Mutations in a minibinder designed against bacterial ferritin

The target was bacterial ferritin, with the sequence: MNANVSLLLNEQINKEFYSAYLYLDFANYYAAVGLDGFENWYRVQAQEERDHAMLFCQYLQNNGEGVTFEAIAKPEWERGDHMAPLKRALEHEMLVTASINAIYAAAYESGTSAPCRCWTGSSRNRVRRRRTPLTSLPRWICSAVTARGCIC

The starting minibinder had the sequence: ESESLTLKKEGNFLKMIDEDGSVTLDLKTGEIYESADEDNEFFKAAKRFFRRMWDAGLAKDLEELEEEEQ

In silico complex, binder last:
Amino acid sequence: MNANVSLLLNEQINKEFYSAYLYLDFANYYAAVGLDGFENWYRVQAQEERDHAMLFCQYLQNNGEGVTFEAIAKPEWERGDHMAPLKRALEHEMLVTASINAIYAAAYESGTSAPCRCWTGSSRNRVRRRRTPLTSLPRWICSAVTARGCIC
Amino acid sequence: ESESLTLKKEGNFLKMIDEDGSVTLDLKTGEIYESADEDNEFFKAAKRFFRRMWDAGLAKDLEELEEEEQ
């Protein structure tokens, strides 16, 4: 595996654990204000982000790469009205999606994989300029972590 | 940067607003509307965000936000 791709995947583990920590903070906020539906929603979201971090760990290990854990930053967000965590969550999701897309871009530039895209040479949606066609990054990264936010 | 994201609730409509436009969720029907048919990161993220919450059954809880802003 390309060393830069391995580094970015390792950094993504930290970002996914940060997401879990942030969403637990939202769940705690909603519990304190008595909005149980949002408390449960963010407890579930936090678990999903932890699972995403574990998928990145498993992927690195399956490819013979080392896994390194760094300090997880304190969740920072502006408390305000009850919509404040929702706004912060969307902003955060956009940042995480961008970081995942950067990993796919780095993998493409290394020549180690194609993005998760259409393979057909006749597809008009094909933006595969001169890149290698097949992916070494599994499709589950697209569908599990960012859902619809990957390069596809 | 001066970009800011606004989340507003107006009756049964939940709106996400950015400098690029807006995305609206109808809390009664689950329909999602956008101010322009753009394929950019804001519209993708906002639509995904609303679809996930709607599919999780949070419409009722989102309606409660309208009356419990304290």

All structures here were modeled, and every effect on binding is a prediction rather than a measurement.

The first variant, Leu5Phe/Met16Arg/Glu68Met, was a far poorer predicted binder than the starting design, which remained the baseline. Binder Leu5, in a loop, had lain against target Lys87, Leu90 and Glu91, while Met16 on the second strand also touched Leu90, and Glu68 on the second helix only grazed target His82. The variant could not be placed reliably on ferritin. A charged arginine beside Leu90 may have been costly, but the three mutations could not be separated.

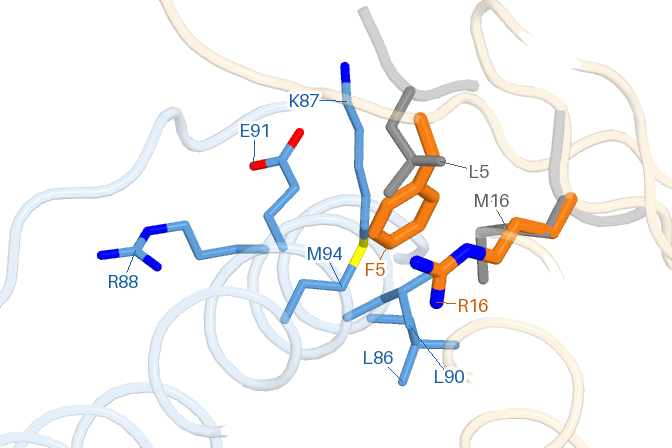
Leu5Phe and Met16Arg overlaid on the baseline pose, with old side chains in gray, new ones in orange and target residues, including Lys87, Leu90 and Glu91, in blue. Here and below, any dashes link polar atoms that lie close in one sampled model; a bond that most other predictions lack is treated as absent in the text.

Ala56Trp, on the binder's first helix, was predicted to impair binding and was dropped. The alanine had rested against target Trp41, and the tryptophan kept that contact while also reaching target Val44. The contacts alone did not explain the loss, though the site may simply suit a small side chain.

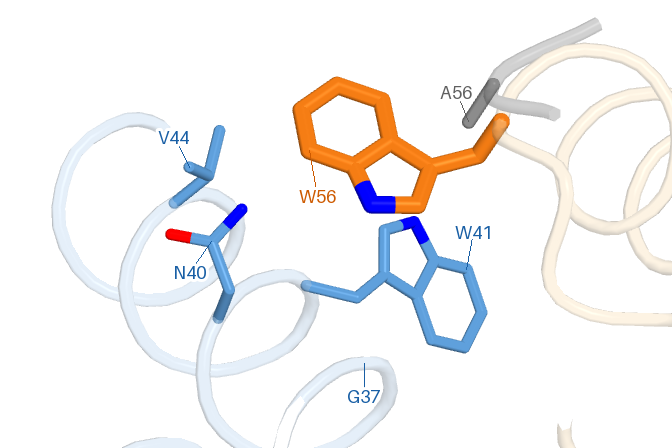
Ala56Trp beside target Trp41 and Val44.

Leu5Phe/Tyr33Thr/Met53His came out far behind in the prediction. Binder Met53, on the first helix, had nestled among target Phe38, Trp41 and Leu86, whereas Tyr33 on the fourth strand had no consistent contact with ferritin. Without a trustworthy model of the new complex, an effect at the interface could not be told from one on the binder's own fold.

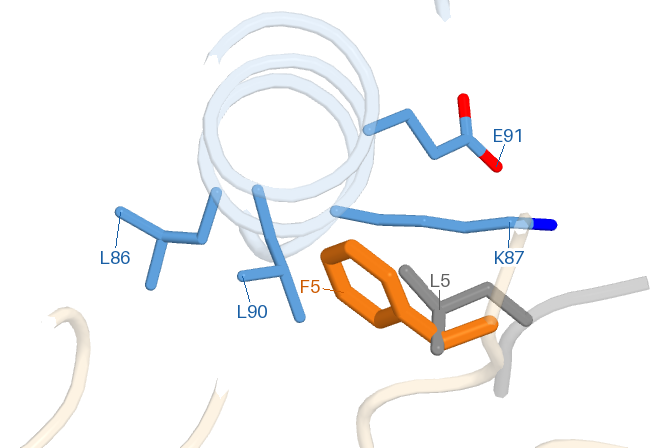
Leu5Phe overlaid on the baseline pose near target Lys87, Leu90 and Glu91.

With Met53His/Leu62Phe, predicted binding was stronger, and this variant became the baseline. Binder His53 stayed against target Trp41 and hydrogen-bonded to it and to target Tyr42, but gave up the methionine's contacts with Phe38 and Leu86. On the binder's second helix, Phe62 touched both of those residues, where leucine had reached only Phe38. The larger ring plausibly took over the nonpolar packing while the histidine added polar contacts, although neither mutation was tested alone. A salt bridge from binder Arg52 to target Glu93 was lost.

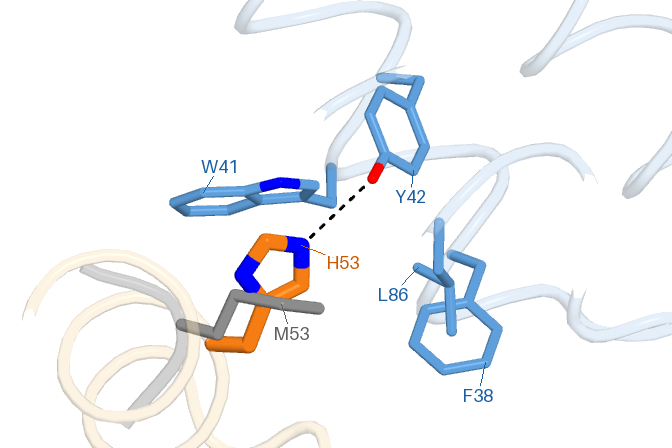
Met53His among target Phe38, Trp41, Tyr42 and Leu86.

Leu5Phe/Glu67Lys/Glu68Met was expected to be a much weaker binder than this new baseline and was set aside. On the binder's second helix, Glu67 had made no lasting contact with ferritin and Glu68 had only brushed target His82. No dependable binding mode emerged, and those sparse contacts offered no explanation.

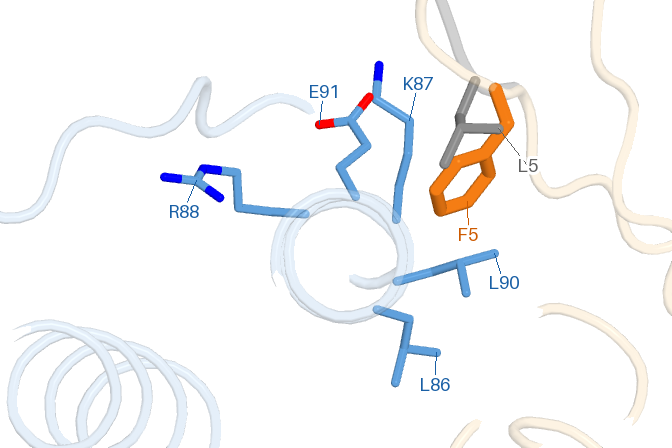
Leu5Phe superimposed on the baseline pose, with target Lys87, Leu90 and Glu91.

Glu68Met alone was predicted to improve binding and was carried forward. Where the glutamate had hardly reached target His82, the methionine settled against target Leu35, a natural partner for a flexible nonpolar side chain. Binder Leu65 also gained Leu35, and binder Glu69 came against target Asp81 and hydrogen-bonded to the His82 backbone. Closer seating of this end of the helix apparently outweighed losses elsewhere, including the hydrogen bond from binder His53 to target Tyr42.

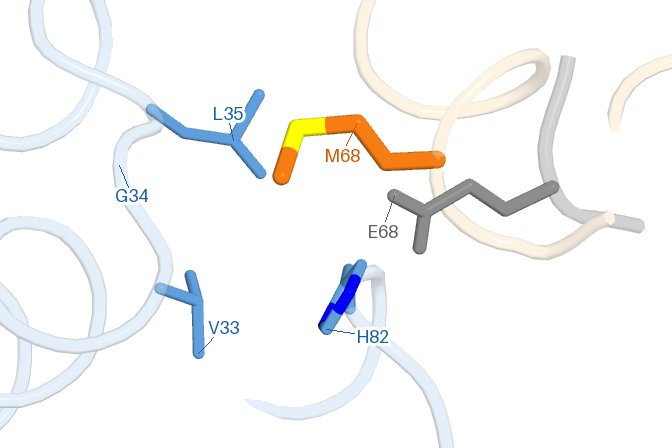
Glu68Met near target Leu35 and His82, with the previous binder overlaid on the new pose.

Predicted binding was far weaker with Ala45Glu/Phe49Met, both on the first helix, so the baseline stood. Binder Phe49 had covered target Leu86, Ala89 and Leu90, and methionine kept the leucines but missed Ala89. Binder Glu45 retained the alanine's contact with target Met94 and added Leu90, but brought its negative charge close to target Glu93, which lost a salt bridge to binder Arg48. Both charge repulsion and removal of the ring could have contributed.

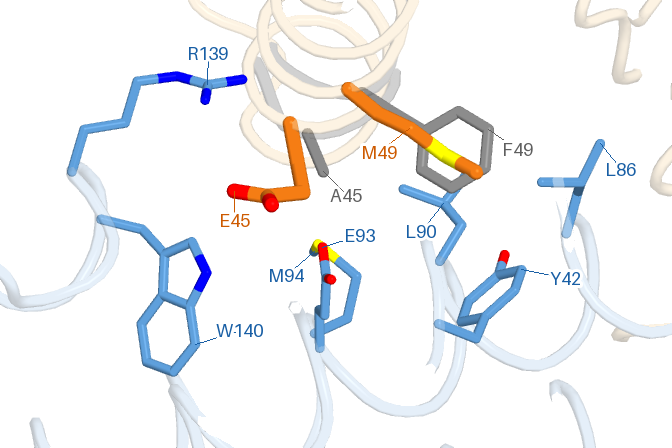
Ala45Glu and Phe49Met facing target Leu86, Leu90, Glu93 and Met94.

Lys44Arg/Ala45Lys/Phe62Leu was predicted to impair binding severely. It kept a positive charge at binder position 44, which had been close to target Arg148, put a long charged side chain where alanine had met target Met94, and removed the ring that spanned target Phe38 and Leu86. The latter two changes seemed the likelier liabilities, but the complex was too uncertain to show new contacts.

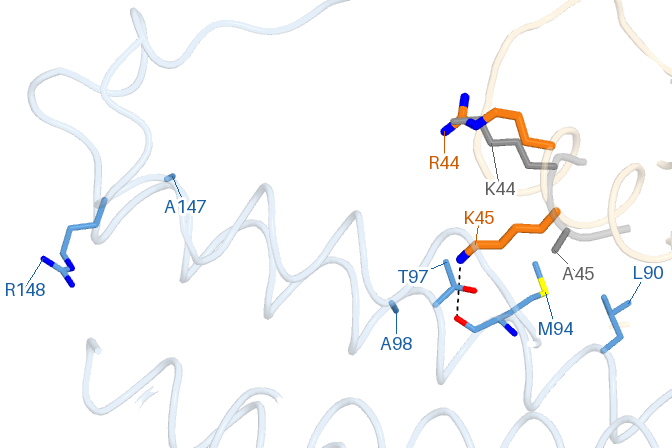
Ala45Lys and Lys44Arg with target Leu90, Met94 and Arg148.

Arg48Met/Arg52Thr/Glu69Leu was a much poorer predicted binder. Binder Arg48 had formed a salt bridge with target Glu93, whereas methionine only skimmed target Thr146 and Ala147. Binder Thr52 still touched target Trp41 but lacked the arginine's hydrogen bond to target Gln45 and salt bridge to target Glu48. Binder Leu69 reached target Met83 but could not keep the hydrogen bond to the His82 backbone. Removing these polar interactions together probably accounted for the result.

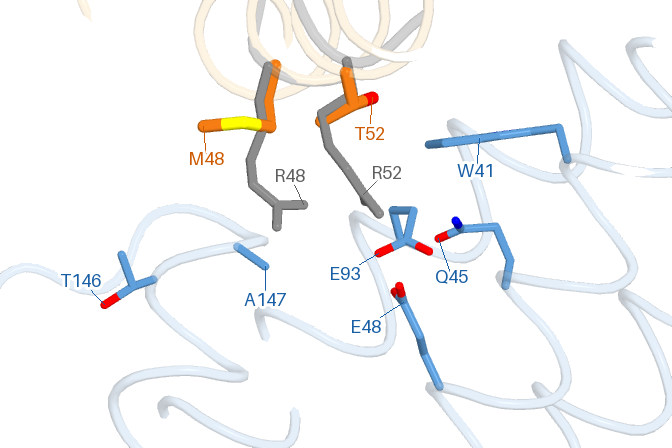
Arg48Met and Arg52Thr near target Trp41, Gln45, Glu48 and Glu93.

The prediction put Leu7Phe/Phe49Leu/Glu69Gln far behind the baseline, with no credible placement on ferritin. Binder Leu7, on the first strand, had lain against target Met83 and Leu86, adjoining the surface under binder Phe49. Enlarging one side chain while shrinking the other may have spoiled their shared fit around Leu86, and any effect of the glutamine was hidden.

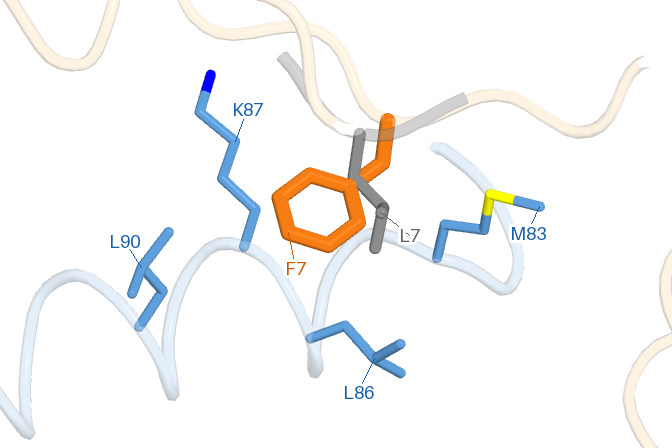
Leu7Phe overlaid on the baseline pose beside target Met83, Leu86, Lys87 and Leu90.

Glu1Arg/Phe49Thr was expected to be a far weaker binder. The N-terminal glutamate had sat near the like charge of target Glu78, but neither new side chain made a persistent contact. The binder shifted, parting its Ala45 from target Met94 and its Arg48 from target Glu93. Threonine was probably too short and polar to replace a phenyl ring on the nonpolar face of the target helix.

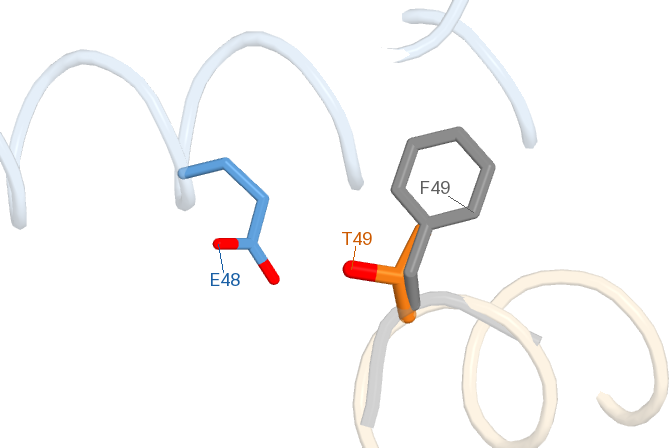
Phe49Thr and target Glu48, with the previous binder overlaid on the new pose.

For Glu41Gln/Leu58Phe/Glu64Tyr, predicted binding was much weaker. On the binder's second helix, Phe58 kept the leucine's contacts with target Gly37, Phe38 and Trp41 and added Val145, while Tyr64 kept target Leu35 and added His82. On the first helix, however, Gln41 lost the glutamate's salt bridge to target Arg148. The binder adopted a different pose, so the added contacts may have reflected rearrangement more than a better fit.

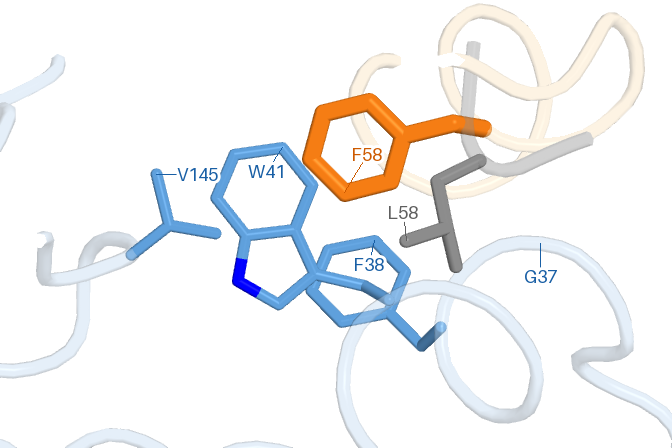
Leu58Phe among target Gly37, Phe38, Trp41 and Val145, with the previous binder overlaid on the new pose.

Leu5Phe/Lys9Ile/Phe42Lys came out ahead in the prediction and became the baseline. Binder Phe5 preserved the backbone hydrogen bond to target Lys87 and the packing against Lys87, Leu90 and Glu91, and extended to Met94. Ile9 on the binder's first strand sat against target Met83, and Lys42 on its first helix against Met94, both firming up marginal contacts. Binder Met16 and Ala45 drew back from Leu90 and Met94, respectively. Better coverage of the two target methionines may explain the gain, though no single mutation could be credited. Leu5Phe had appeared in three much poorer predicted binders, so its accompanying mutations evidently mattered.

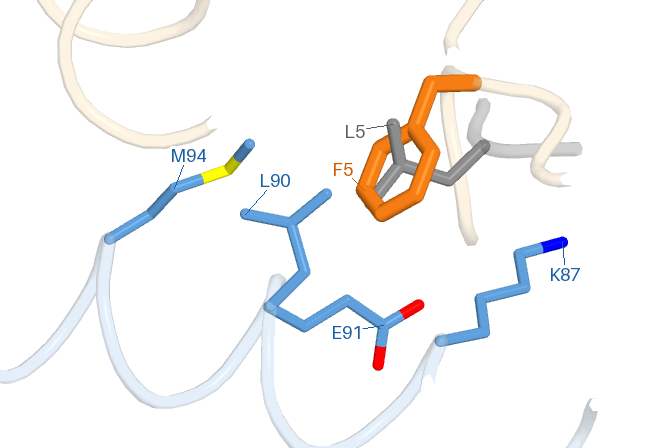
Leu5Phe against target Lys87, Leu90, Glu91 and Met94.

Glu3Trp/Leu7Ile/Phe49Val was predicted to impair binding greatly, and no reliable complex was found. It removed the charge of binder Glu3, in the N-terminal loop, from beside target Glu91, but also put beta-branched side chains at two positions that had contacted target Leu86. Valine could hardly cover the same surface as phenylalanine, in keeping with the earlier variants at position 49.

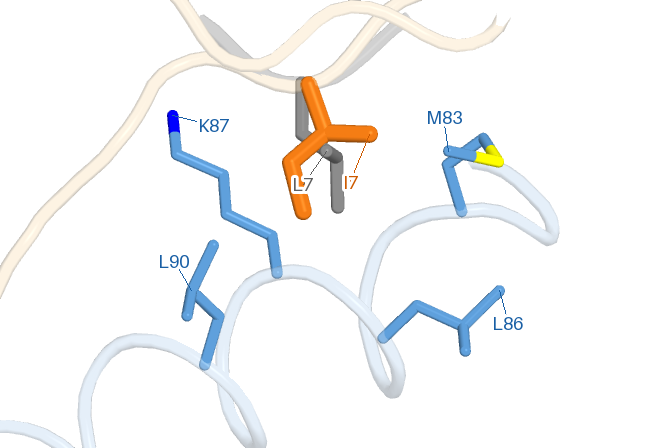
Leu7Ile superimposed on the baseline pose near target Met83, Leu86 and Lys87.

Glu69Tyr was a poorer predicted binder and was not kept. The tyrosine still lay against target Asp81 and His82 and removed the like-charge pairing with Asp81, but it lost the hydrogen bond to the His82 backbone. That bond seemed to be worth more than the relief of repulsion, even though binder His53 regained its hydrogen bond to target Tyr42.

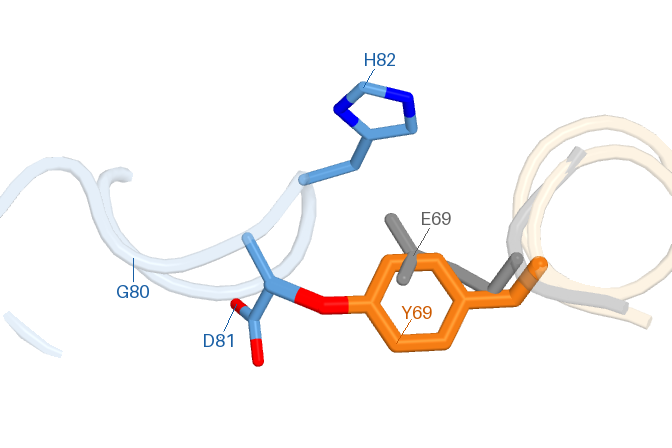
Glu69Tyr beside target Gly80, Asp81 and His82.

Predicted binding was far weaker for Glu3Tyr/Phe49Glu/Met68Asp, whose position on ferritin was left unresolved. Carboxylates replaced binder Phe49, which had faced target Leu86, Ala89 and Leu90, and binder Met68, which had touched target Leu35 and His82. Burying charge against these largely nonpolar surfaces was probably unfavorable, while the tyrosine's part was unknown.

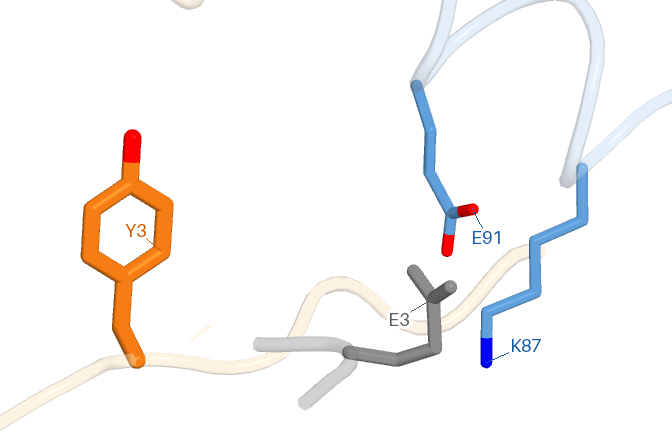
Glu3Tyr overlaid on the baseline pose next to target Lys87 and Glu91.

Phe5Leu/Ala45Gly/Asp61Gln was expected to be a weaker binder than the baseline. Gln61, on the binder's second helix, kept the aspartate's hydrogen bond to the backbone of target Gly37, added one to the Phe38 backbone and reached Leu35. Binder Leu5, however, packed only against target Glu91, though its backbone bond to Lys87 survived. The lost aromatic coverage, perhaps with a first helix loosened by glycine, may have outweighed the glutamine's new contacts.

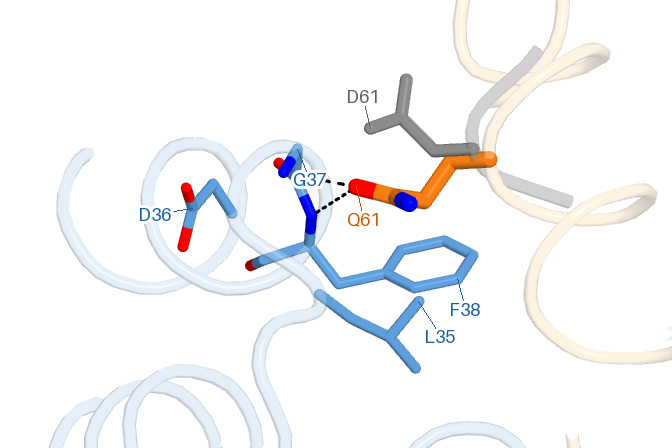
Asp61Gln alongside target Leu35, Gly37 and Phe38.

The best design therefore carried Leu5Phe/Lys9Ile/Phe42Lys/Met53His/Leu62Phe/Glu68Met. It was a far better predicted binder than the starting design, with a confidently modeled interface.

Its sequence was: ESESFTLKIEGNFLKMIDEDGSVTLDLKTGEIYESADEDNEKFKAAKRFFRRHWDAGLAKDFEELEEMEQ

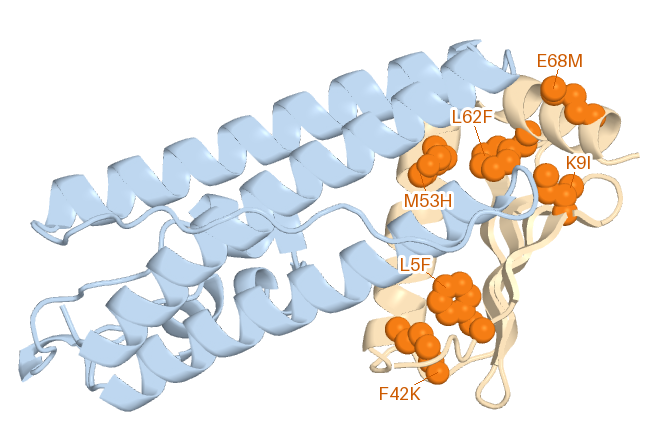
The whole final complex, with ferritin in pale blue, the binder in pale orange and the side chains that differ from the start as orange spheres.

Overall, the predictions favored nonpolar coverage of the target helix from Met83 to Met94, supplied by binder Phe5, Leu7, Ile9 and Phe49. The aromatic ring at 49 looked especially worth keeping, since every variant that replaced it fell far behind, though always with other mutations present. Around target Leu35, Phe38 and Trp41, the favored binder had a hydrogen-bonding histidine at 53 paired with phenylalanine at 62, a small residue at 56, leucines at 58 and 65, and methionine at 68. Polar contacts completed the site, from binder Arg52 to target Glu93 and from binder Asp61 and Glu69 to the backbone of target Gly37 and His82, respectively. The predictions disfavored tryptophan at binder position 56 and tyrosine at 69, as well as combinations that put charge at 45 or 49, reshaped Leu7, or removed the first helix's arginines at 48 and 52.